# Mutating a minibinder against a mobile element protein from Microbulbifer agarilyticus

Target sequence: MNQIWVGDVTYLWVNDHWRYLATIMDKYSRKIVGWSLSIKRDVNLTLAAFKRASRNRLLQPGLYFHSDRGSEYVALKYQKWLKKNGVTQSMNRKKVMNDNAEMKSFFHQFKAERFHKNEYATEKELRAMIVEYIGFYNQKRIHSSLGYLSPNDYEVTFG

Starting minibinder: MSGLSPELREKIREVLLELAYAQDDVDNLIDYVEQNMSESDPNYKEIIKTLEEAAREIYEAFNKIMKLLV

Modelled complex:
């Protein structure tokens, strides 16, 4: 764990406005280790998610971070912060569509299992749902690729 | 956790949300220190270290309480 992290952004339509959710996943355990929510899809969104993950995990130099080539990940501010903290950044190759498949699966599950089953009147309600779903995902959702363990249980067992 | 009343579940959710906001507040304070304090200030490293440790402790408390809900 803490060898390869992946990042991605998804779109949430809430109360007549787009909201953007950036998440950071530990590729070893599939655990969501950081996230950020914003009305703007920019470098501040993705950097906030990464900084949260780095503080949750007490980041050490030598980490690889993988993402798509979105403008929020290619931004100089993002690349400089990662480099200053000893993180090697990689991005999807143009012809390899499944480089971030675990994160895409997370967003699909998040939307199908919780987001699309509810309506939200406020950002506070949306944040509460995200908090609860990510907690459920990390602590209880089992994965066949993890030997039918949750991300948290996998890290406890094999971490 | 099965068996929790709806009222208790909601109170637990409220605490978890406040812990998440507290993490955000500490993150914002770290950003403020990084933007407004010189790295050559003799207190800089101690302040950053203290805030980063606090952020991790809030995250650990969050995870403990989340176990009651899921």
């Amino acid at each position: 764990m803490n060898q390869i992290w992946v990042g991605d952004v998804t779109y949430l339509w809430v109360n007549d406005h787009w909201r953007y959710l950036a998440t950071i996943m530990d590729k070893y355990s599939r655990k969501i280790v950081g996230w950020s929510l914003s009305i703007k899809r920019d470098v501040n969104l993705t950097l906030a998610a990464f900084k949260r993950a780095s503080r949750n995990r007490l980041l050490q130099p030598g980490l690889y971070f993988h993402s798509d080539r979105g403008s929020e990940y290619v931004a100089l501010k993002y690349q400089k912060w990662l480099k200053k903290n000893g993180v090697t950044q990689s991005m999807n190759r143009k012809k390899v569509m499944n480089d971030n498949a675990e994160m895409k699966s997370f967003f699909h599950q998040f939307k199908a299992e919780r987001f699309h089953k509810n309506e939200y009147a406020t950002e506070k309600e949306l944040r509460a749902m995200i908090v609860e779903y990510i907690g459920f995902y990390n602590q209880k959702r089992i994965h066949s690729s993890l030997g039918y363990l949750s991300p948290n249980d996998y890290e406890v067992t094999f971490g | 956790m099965s068996g929790l009343s709806p009222e208790l579940r909601e109170k637990i959710r409220e605490v978890l949300l406040e812990l998440a906001y507290a993490q955000d507040d500490v993150d914002n304070l770290i950003d403020y220190v990084e933007q407004n304090m010189s790295e050559s200030d003799p207190n800089y490293k101690e302040i950053i270290k203290t805030l980063e440790e606090a952020a991790r402790e809030i995250y650990e408390a969050f995870n403990k309480i989340m176990k009651l809900l899921v």

All structures and binding outcomes here were predicted from computer models of the complex, not measured.

## Round 1: threonine in place of Gln23

With threonine in place of Gln23, the binder was predicted to bind far worse than the starting design, which remained the template for further mutations. The glutamine, on the binder's first helix, had rested against the target's Arg52 and hydrogen-bonded to its Asn56. The mutant could not be placed reliably on the target. Threonine is shorter and branches near the backbone, so it probably lacked the necessary reach.

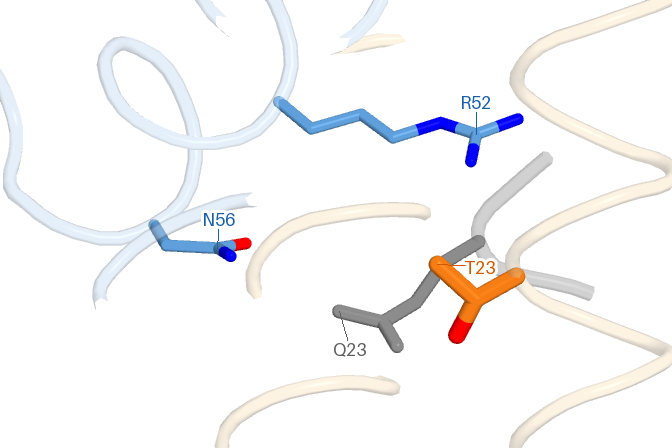
Threonine (orange) in place of Gln23 (gray), with the target's Arg52 and Asn56 in blue. Each close-up shows one of several predicted models, with close polar atoms joined by dashes; the text follows the consensus of the predictions, so the two can differ.

## Round 2: valine in place of Tyr59

Valine in place of Tyr59 made the binder much less likely to bind, by the model, and was not kept. From the second helix, the tyrosine had lain against the target's Asn56. No dependable arrangement of the complex emerged with valine, which may have been too small to replace the broad face of the ring.

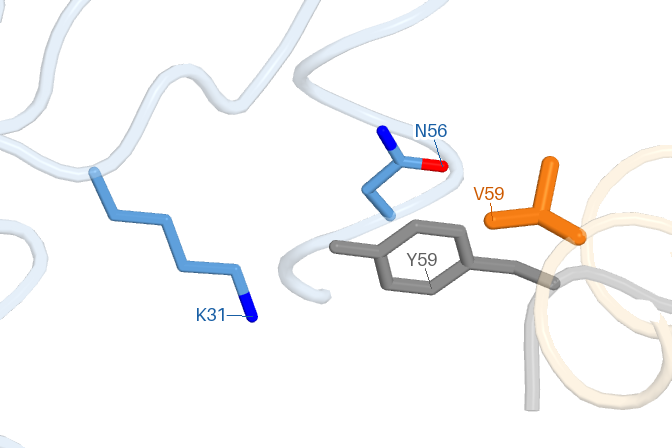
Valine in place of Tyr59, shown with the target's Lys31 and Asn56.

## Round 3: tyrosine in place of Arg13

Predicted binding was far worse with tyrosine in place of Arg13, so the arginine stayed. Near the start of the first helix, it had lain along the target's Glu132 and formed a salt bridge with it. Tyrosine offers bulk but no positive charge, and losing that pairing plausibly explains why the mutant's position on the target was uncertain.

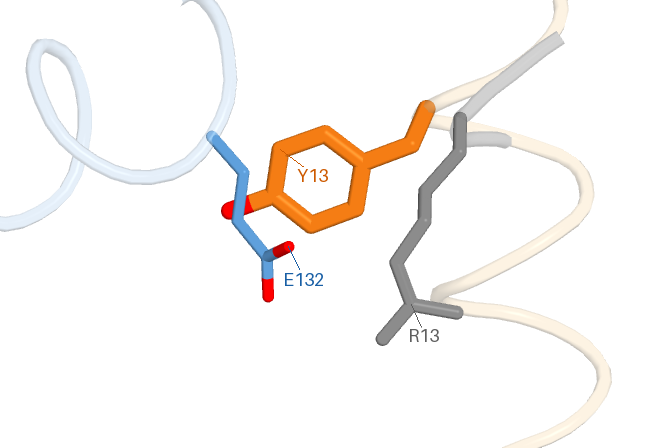
Tyrosine in place of Arg13, beside the target's Glu132.

## Round 4: glutamate in place of Tyr21

The design with glutamate in place of Tyr21 was predicted to bind worse and was set aside. This first-helix tyrosine had leaned on the target's Arg127, and without it the model gave no trustworthy placement. An acid might seem a natural partner for arginine, but an aromatic ring can lie against its flat, charged end, and that may have mattered more here.

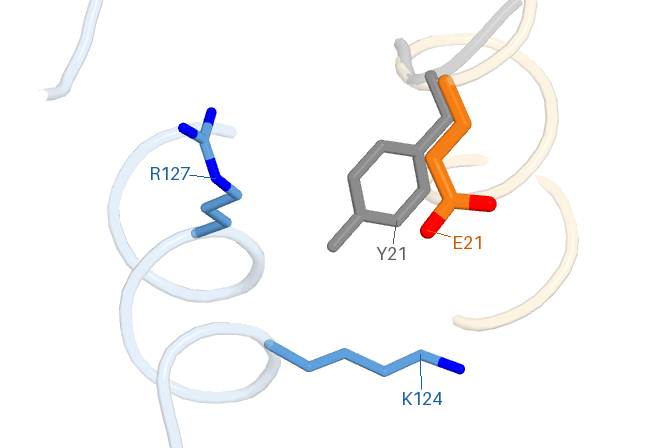
Glutamate in place of Tyr21, with the target's Lys124 and Arg127.

## Round 5: glutamate in place of Leu17

Glutamate in place of Leu17 left the binder far less likely to bind, by the model, and the template was unchanged. The leucine, a turn before Tyr21, had nestled among the target's Lys124, Arg127 and Ala128. The mutant found no convincing fit. Lysine and arginine have long hydrocarbon stems, so this patch probably suited a greasy side chain despite its positive charge.

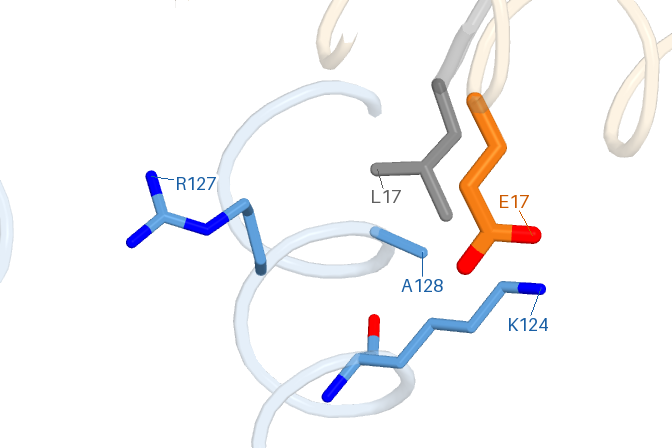
Glutamate in place of Leu17, near the target's Lys124, Arg127 and Ala128.

## Round 6: aspartate in place of Asn63

With aspartate in place of Asn63, the binder was predicted to bind worse, and the mutation was dropped. This second-helix residue had hydrogen-bonded through its backbone to the target's Gln139, whereas the mutant complex was too uncertain to read. Aspartate has the same backbone and nearly the same shape, so the old contact does not explain the result, though the added charge may have contributed.

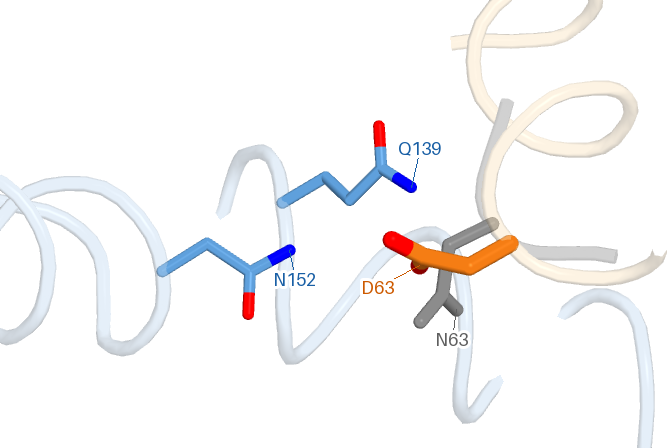
Aspartate in place of Asn63, with the target's Gln139 and Asn152.

## Round 7: glutamate in place of Asp24

Glutamate in place of Asp24 was predicted to bind better, and this design became the template. From the first helix, the aspartate had formed salt bridges with the target's Arg52 and Arg127. The glutamate kept only the link to Arg127. Its extra methylene may have let the charges meet in a more comfortable geometry, although the contacts alone do not account for the gain.

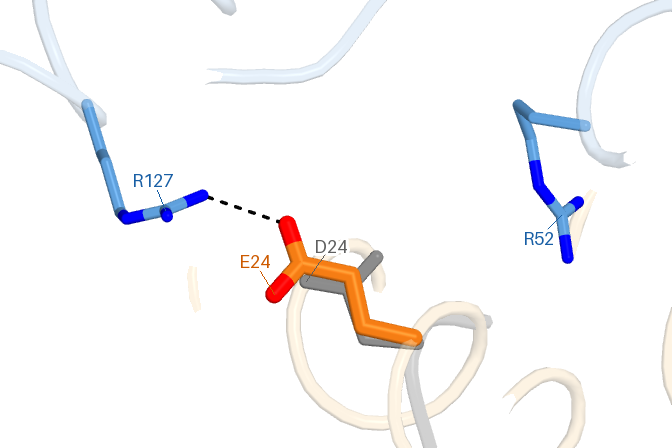
Glutamate in place of Asp24, with the target's Arg52 and Arg127.

## Round 8: histidine in place of Glu24

Histidine in place of the new Glu24 made binding much less likely, by the model, and glutamate was retained. The acid had been paired with the target's Arg127, while the histidine variant had no well-defined position on the target. Since both aspartate and glutamate had supported a complex, negative charge appeared to be what this position needed.

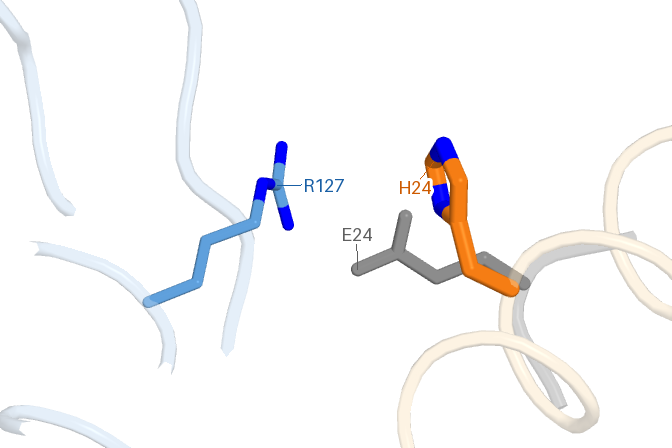
Histidine in place of Glu24, beside the target's Arg127.

## Round 9: arginine in place of Tyr21

The binder was predicted to bind worse with arginine in place of Tyr21, and the template kept its tyrosine. Where the ring had rested on the target's Arg127, arginine made no lasting contact. Repulsion between like charges was possible, but glutamate had also fared worse here, which pointed to loss of the ring as the shared cause.

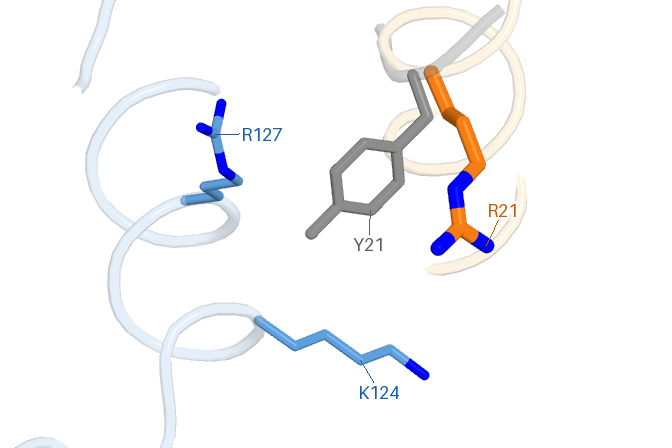
Arginine in place of Tyr21, with the target's Lys124 and Arg127.

## Round 10: arginine in place of Gln23

Arginine in place of Gln23 left predicted binding about the same and was not adopted. In this template, the glutamine had lain against the target's Arg52, with a hydrogen bond to it from the binder's backbone. Arginine instead hydrogen-bonded to the backbone of Arg52 and to the target's Asn56.

Elsewhere, the binder's Asp27 settled against the target's Arg52 and the binder's Asp31 paired with the target's Arg55. The binder's Leu17 lost the target's Lys124 and Arg127, and its Tyr21 moved from Arg127 to Lys124. These gains and losses may have cancelled. Taken with the threonine result, this suggested that position 23 needed a long, polar side chain.

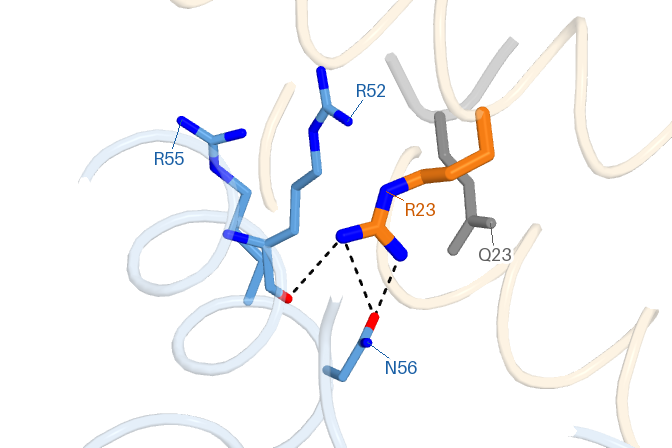
Arginine in place of Gln23, with the target's Arg52, Arg55 and Asn56.

## Round 11: glutamate in place of Pro42

With glutamate in place of Pro42, the binder was about as likely to bind, by the model, and the template stood. Neither residue made sustained contact with the target from this loop between the helices, which probably explains why so different a side chain mattered so little.

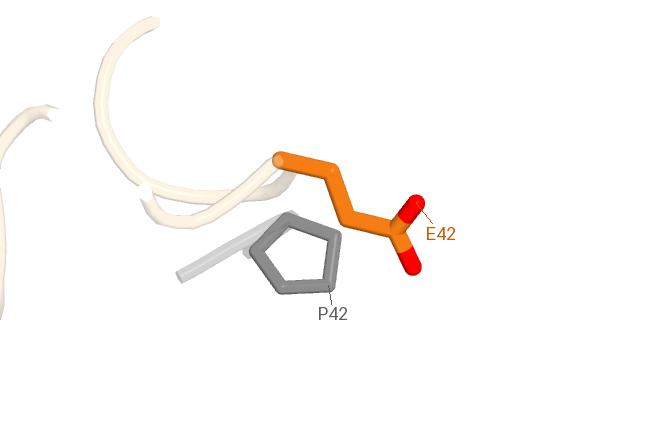
Glutamate in place of Pro42, with no target residue close enough to draw.

## Round 12: aspartate in place of Glu18

Predicted binding was essentially unchanged by aspartate in place of Glu18, and the mutation was not carried forward. The glutamate, on the first helix, had only grazed the target's Lys124, and the shorter acid had no regular partner. The binder's Leu69 gained contact with the target's Glu132, without evident benefit. Position 18 seemed peripheral to the interface.

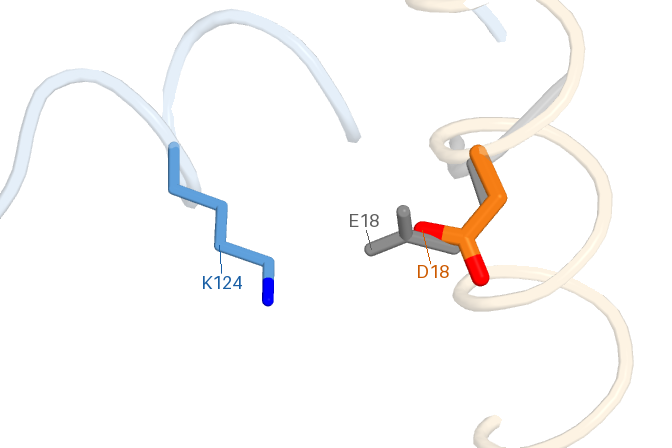
Aspartate in place of Glu18, near the target's Lys124.

## Round 13: serine in place of Tyr21

Serine in place of Tyr21 made the binder less likely to bind, by the model, and was discarded. It did not maintain the ring's contact with the target's Arg127, and the binder's Gln23 also stopped resting on the target's Arg52. Serine retains a hydroxyl, but apparently that was no substitute for the reach and surface of tyrosine.

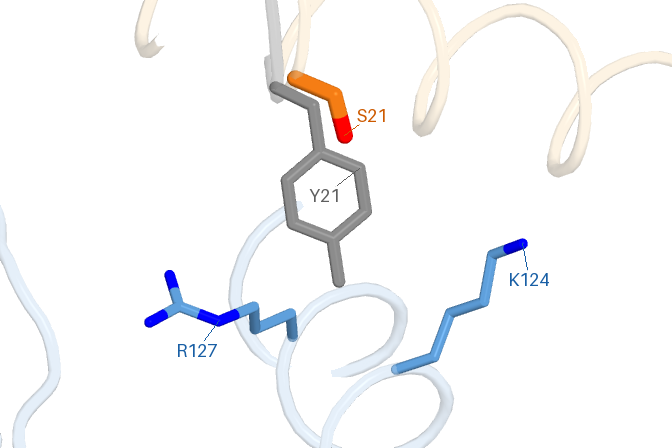
Serine in place of Tyr21, with the target's Lys124 and Arg127.

## Round 14: alanine in place of Leu17

The variant with alanine in place of Leu17 was predicted to bind far worse, so leucine stayed. Its fit against the target's Lys124, Arg127 and Ala128 gave way to a complex the model could not resolve. Alanine adds no charge and suits a helix well, so the likeliest loss was nonpolar bulk, which glutamate had also failed to supply.

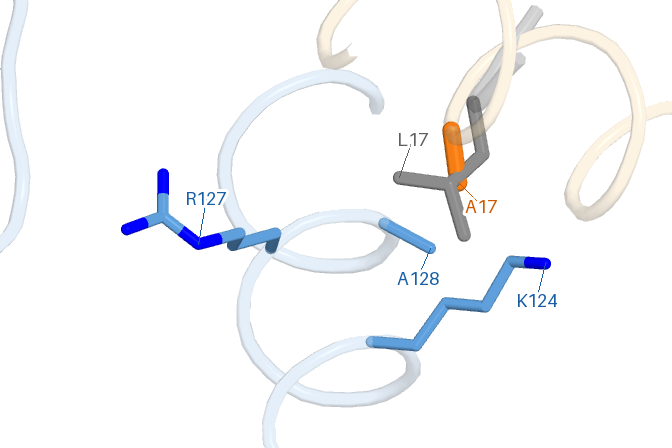
Alanine in place of Leu17, near the target's Lys124, Arg127 and Ala128.

## Round 15: proline in place of Val70

With proline in place of Val70, predicted binding was worse, and the template was retained. The valine, the binder's last residue, had sat just beyond the second helix against the target's Phe136, Gln139 and Lys140. Proline merely brushed Lys140, perhaps because its ring folds back onto the backbone and could not fill the same space.

Contacts shifted along the first helix too. The binder's Ala20 met the target's Val131 and the binder's Glu34 paired with the target's Lys51. The binder's Leu17 left the target's Lys124 and Arg127, while its Tyr21 exchanged Arg127 for Lys124.

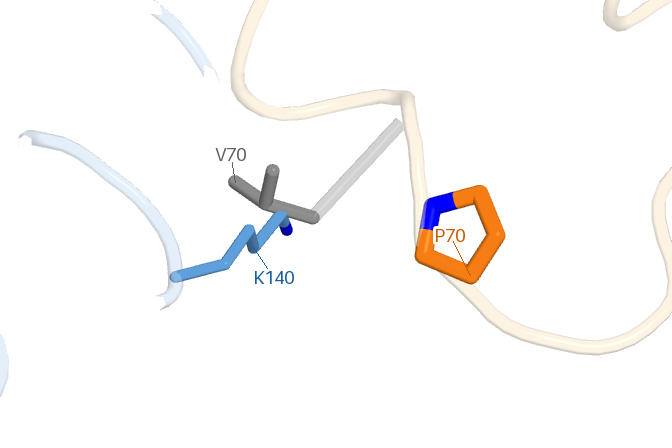
Proline in place of Val70, near the target's Lys140, with the old binder laid onto the new pose.

## Round 16: threonine in place of Val70

Threonine in place of Val70 was less likely to bind, by the model, and was also passed over. It still touched the target's Gln139 and Lys140, adding a hydrogen bond from its backbone to Lys140, but it lost Phe136. The binder's Met66 also shifted from the target's Val131 to Glu132. Threonine is shaped like valine with a hydroxyl replacing a methyl, and since proline had lost Phe136 too, that nonpolar contact was probably what counted.

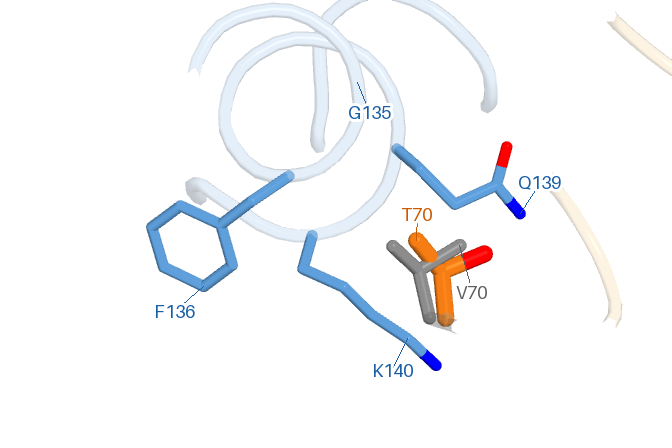
Threonine in place of Val70, with the target's Gly135, Phe136, Gln139 and Lys140.

## Round 17: lysine in place of Tyr21

The binder with lysine in place of Tyr21 was predicted to bind worse, leaving the template as it was. Lysine formed no persistent contact to replace the ring's hold on the target's Arg127. Acidic, basic and small polar replacements had now all fallen short, consistent with a preference for an aromatic surface.

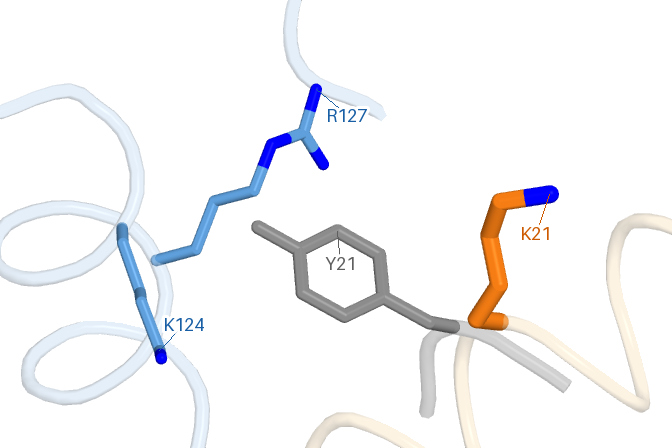
Lysine in place of Tyr21, with the target's Lys124 and Arg127.

## Round 18: glutamine in place of Asp27

Glutamine in place of Asp27 made the binder far less likely to bind, by the model, and was rejected. On the first helix, the aspartate had formed salt bridges with the target's Arg52 and Arg55 while lying against the latter. The mutant could not be positioned with any certainty. Lost charge was the probable cause, though glutamine's extra length may also have played a part.

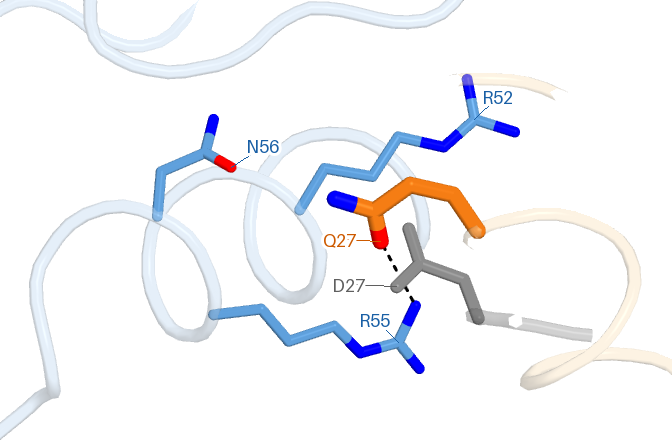
Glutamine in place of Asp27, with the target's Arg52, Arg55 and Asn56.

## Round 19: serine in place of Ala20

With serine in place of Ala20, the binder was predicted to bind far better and became the new template. The alanine, on the first helix, had only skimmed the target's Val131. Serine hydrogen-bonded to the target's Arg127 through both its side chain and its backbone. Farther away, the binder's Leu69 came against the target's Glu132, and the binder's Val70 against the target's Gly135. The small hydroxyl probably helped secure an arginine already flanked by the binder's Leu17, Tyr21 and Glu24.

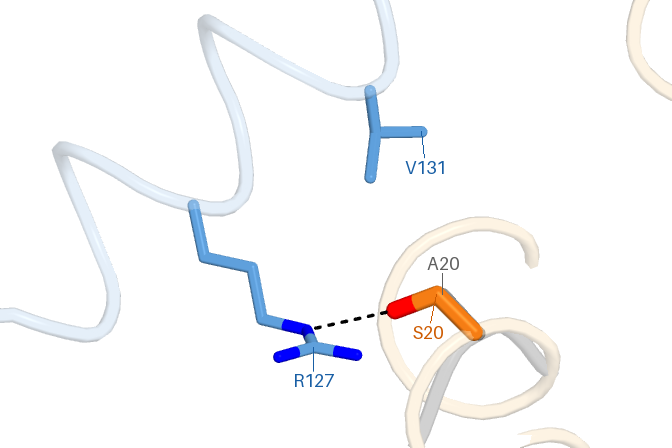
Serine in place of Ala20, with the target's Arg127 and Val131.

## The final design

The best design carried glutamate in place of Asp24 and serine in place of Ala20. It was predicted to bind far better than the starting design, and its interface was modelled with confidence.

Final sequence: MSGLSPELREKIREVLLELSYAQEDVDNLIDYVEQNMSESDPNYKEIIKTLEEAAREIYEAFNKIMKLLV

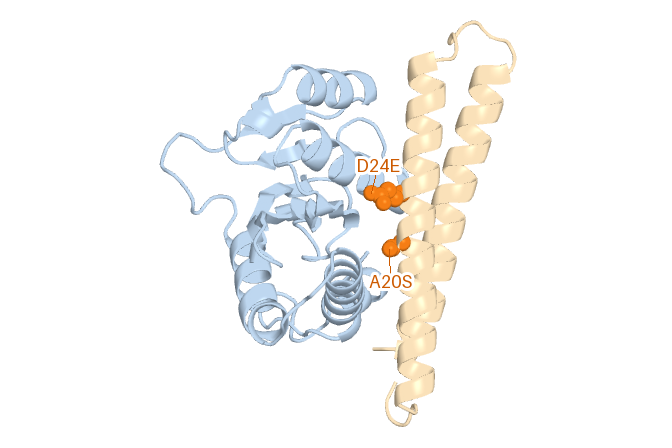
The whole final complex, with the target in pale blue, the binder in pale orange and the side chains that differ from the start as orange spheres.

## What this target wants from a binder

The predictions favored surrounding the target's Arg127 with complementary side chains from the binder's first helix: a bulky nonpolar leucine at 17, a small hydrogen-bonding serine at 20, an aromatic tyrosine at 21 and an acid at 24, preferably glutamate. On the same helix, they favored Arg13 opposite the target's Glu132, Asp27 against the target's Arg52 and Arg55, and a long polar residue, glutamine or arginine, at 23.

Further along the binder, the model preferred tyrosine to valine at 59, against the target's Asn56, and asparagine to aspartate at 63, for reasons that stayed unclear. At 70 it favored nonpolar valine reaching the target's Phe136. The binder's Phe62 and Met66 covered the target's Val131 but were never mutated, so their importance was untested. Binder positions 18 and 42 tolerated the changes tried.

The predictions argued against removing the charges at binder positions 13, 24 and 27, shrinking the side chains at 17, 23 and 59, giving up the ring at 21, and putting proline or threonine at 70. They also warned against adding acids simply because the target's surface is basic: at 17 and 21, leucine and tyrosine were predicted to bind better than glutamate.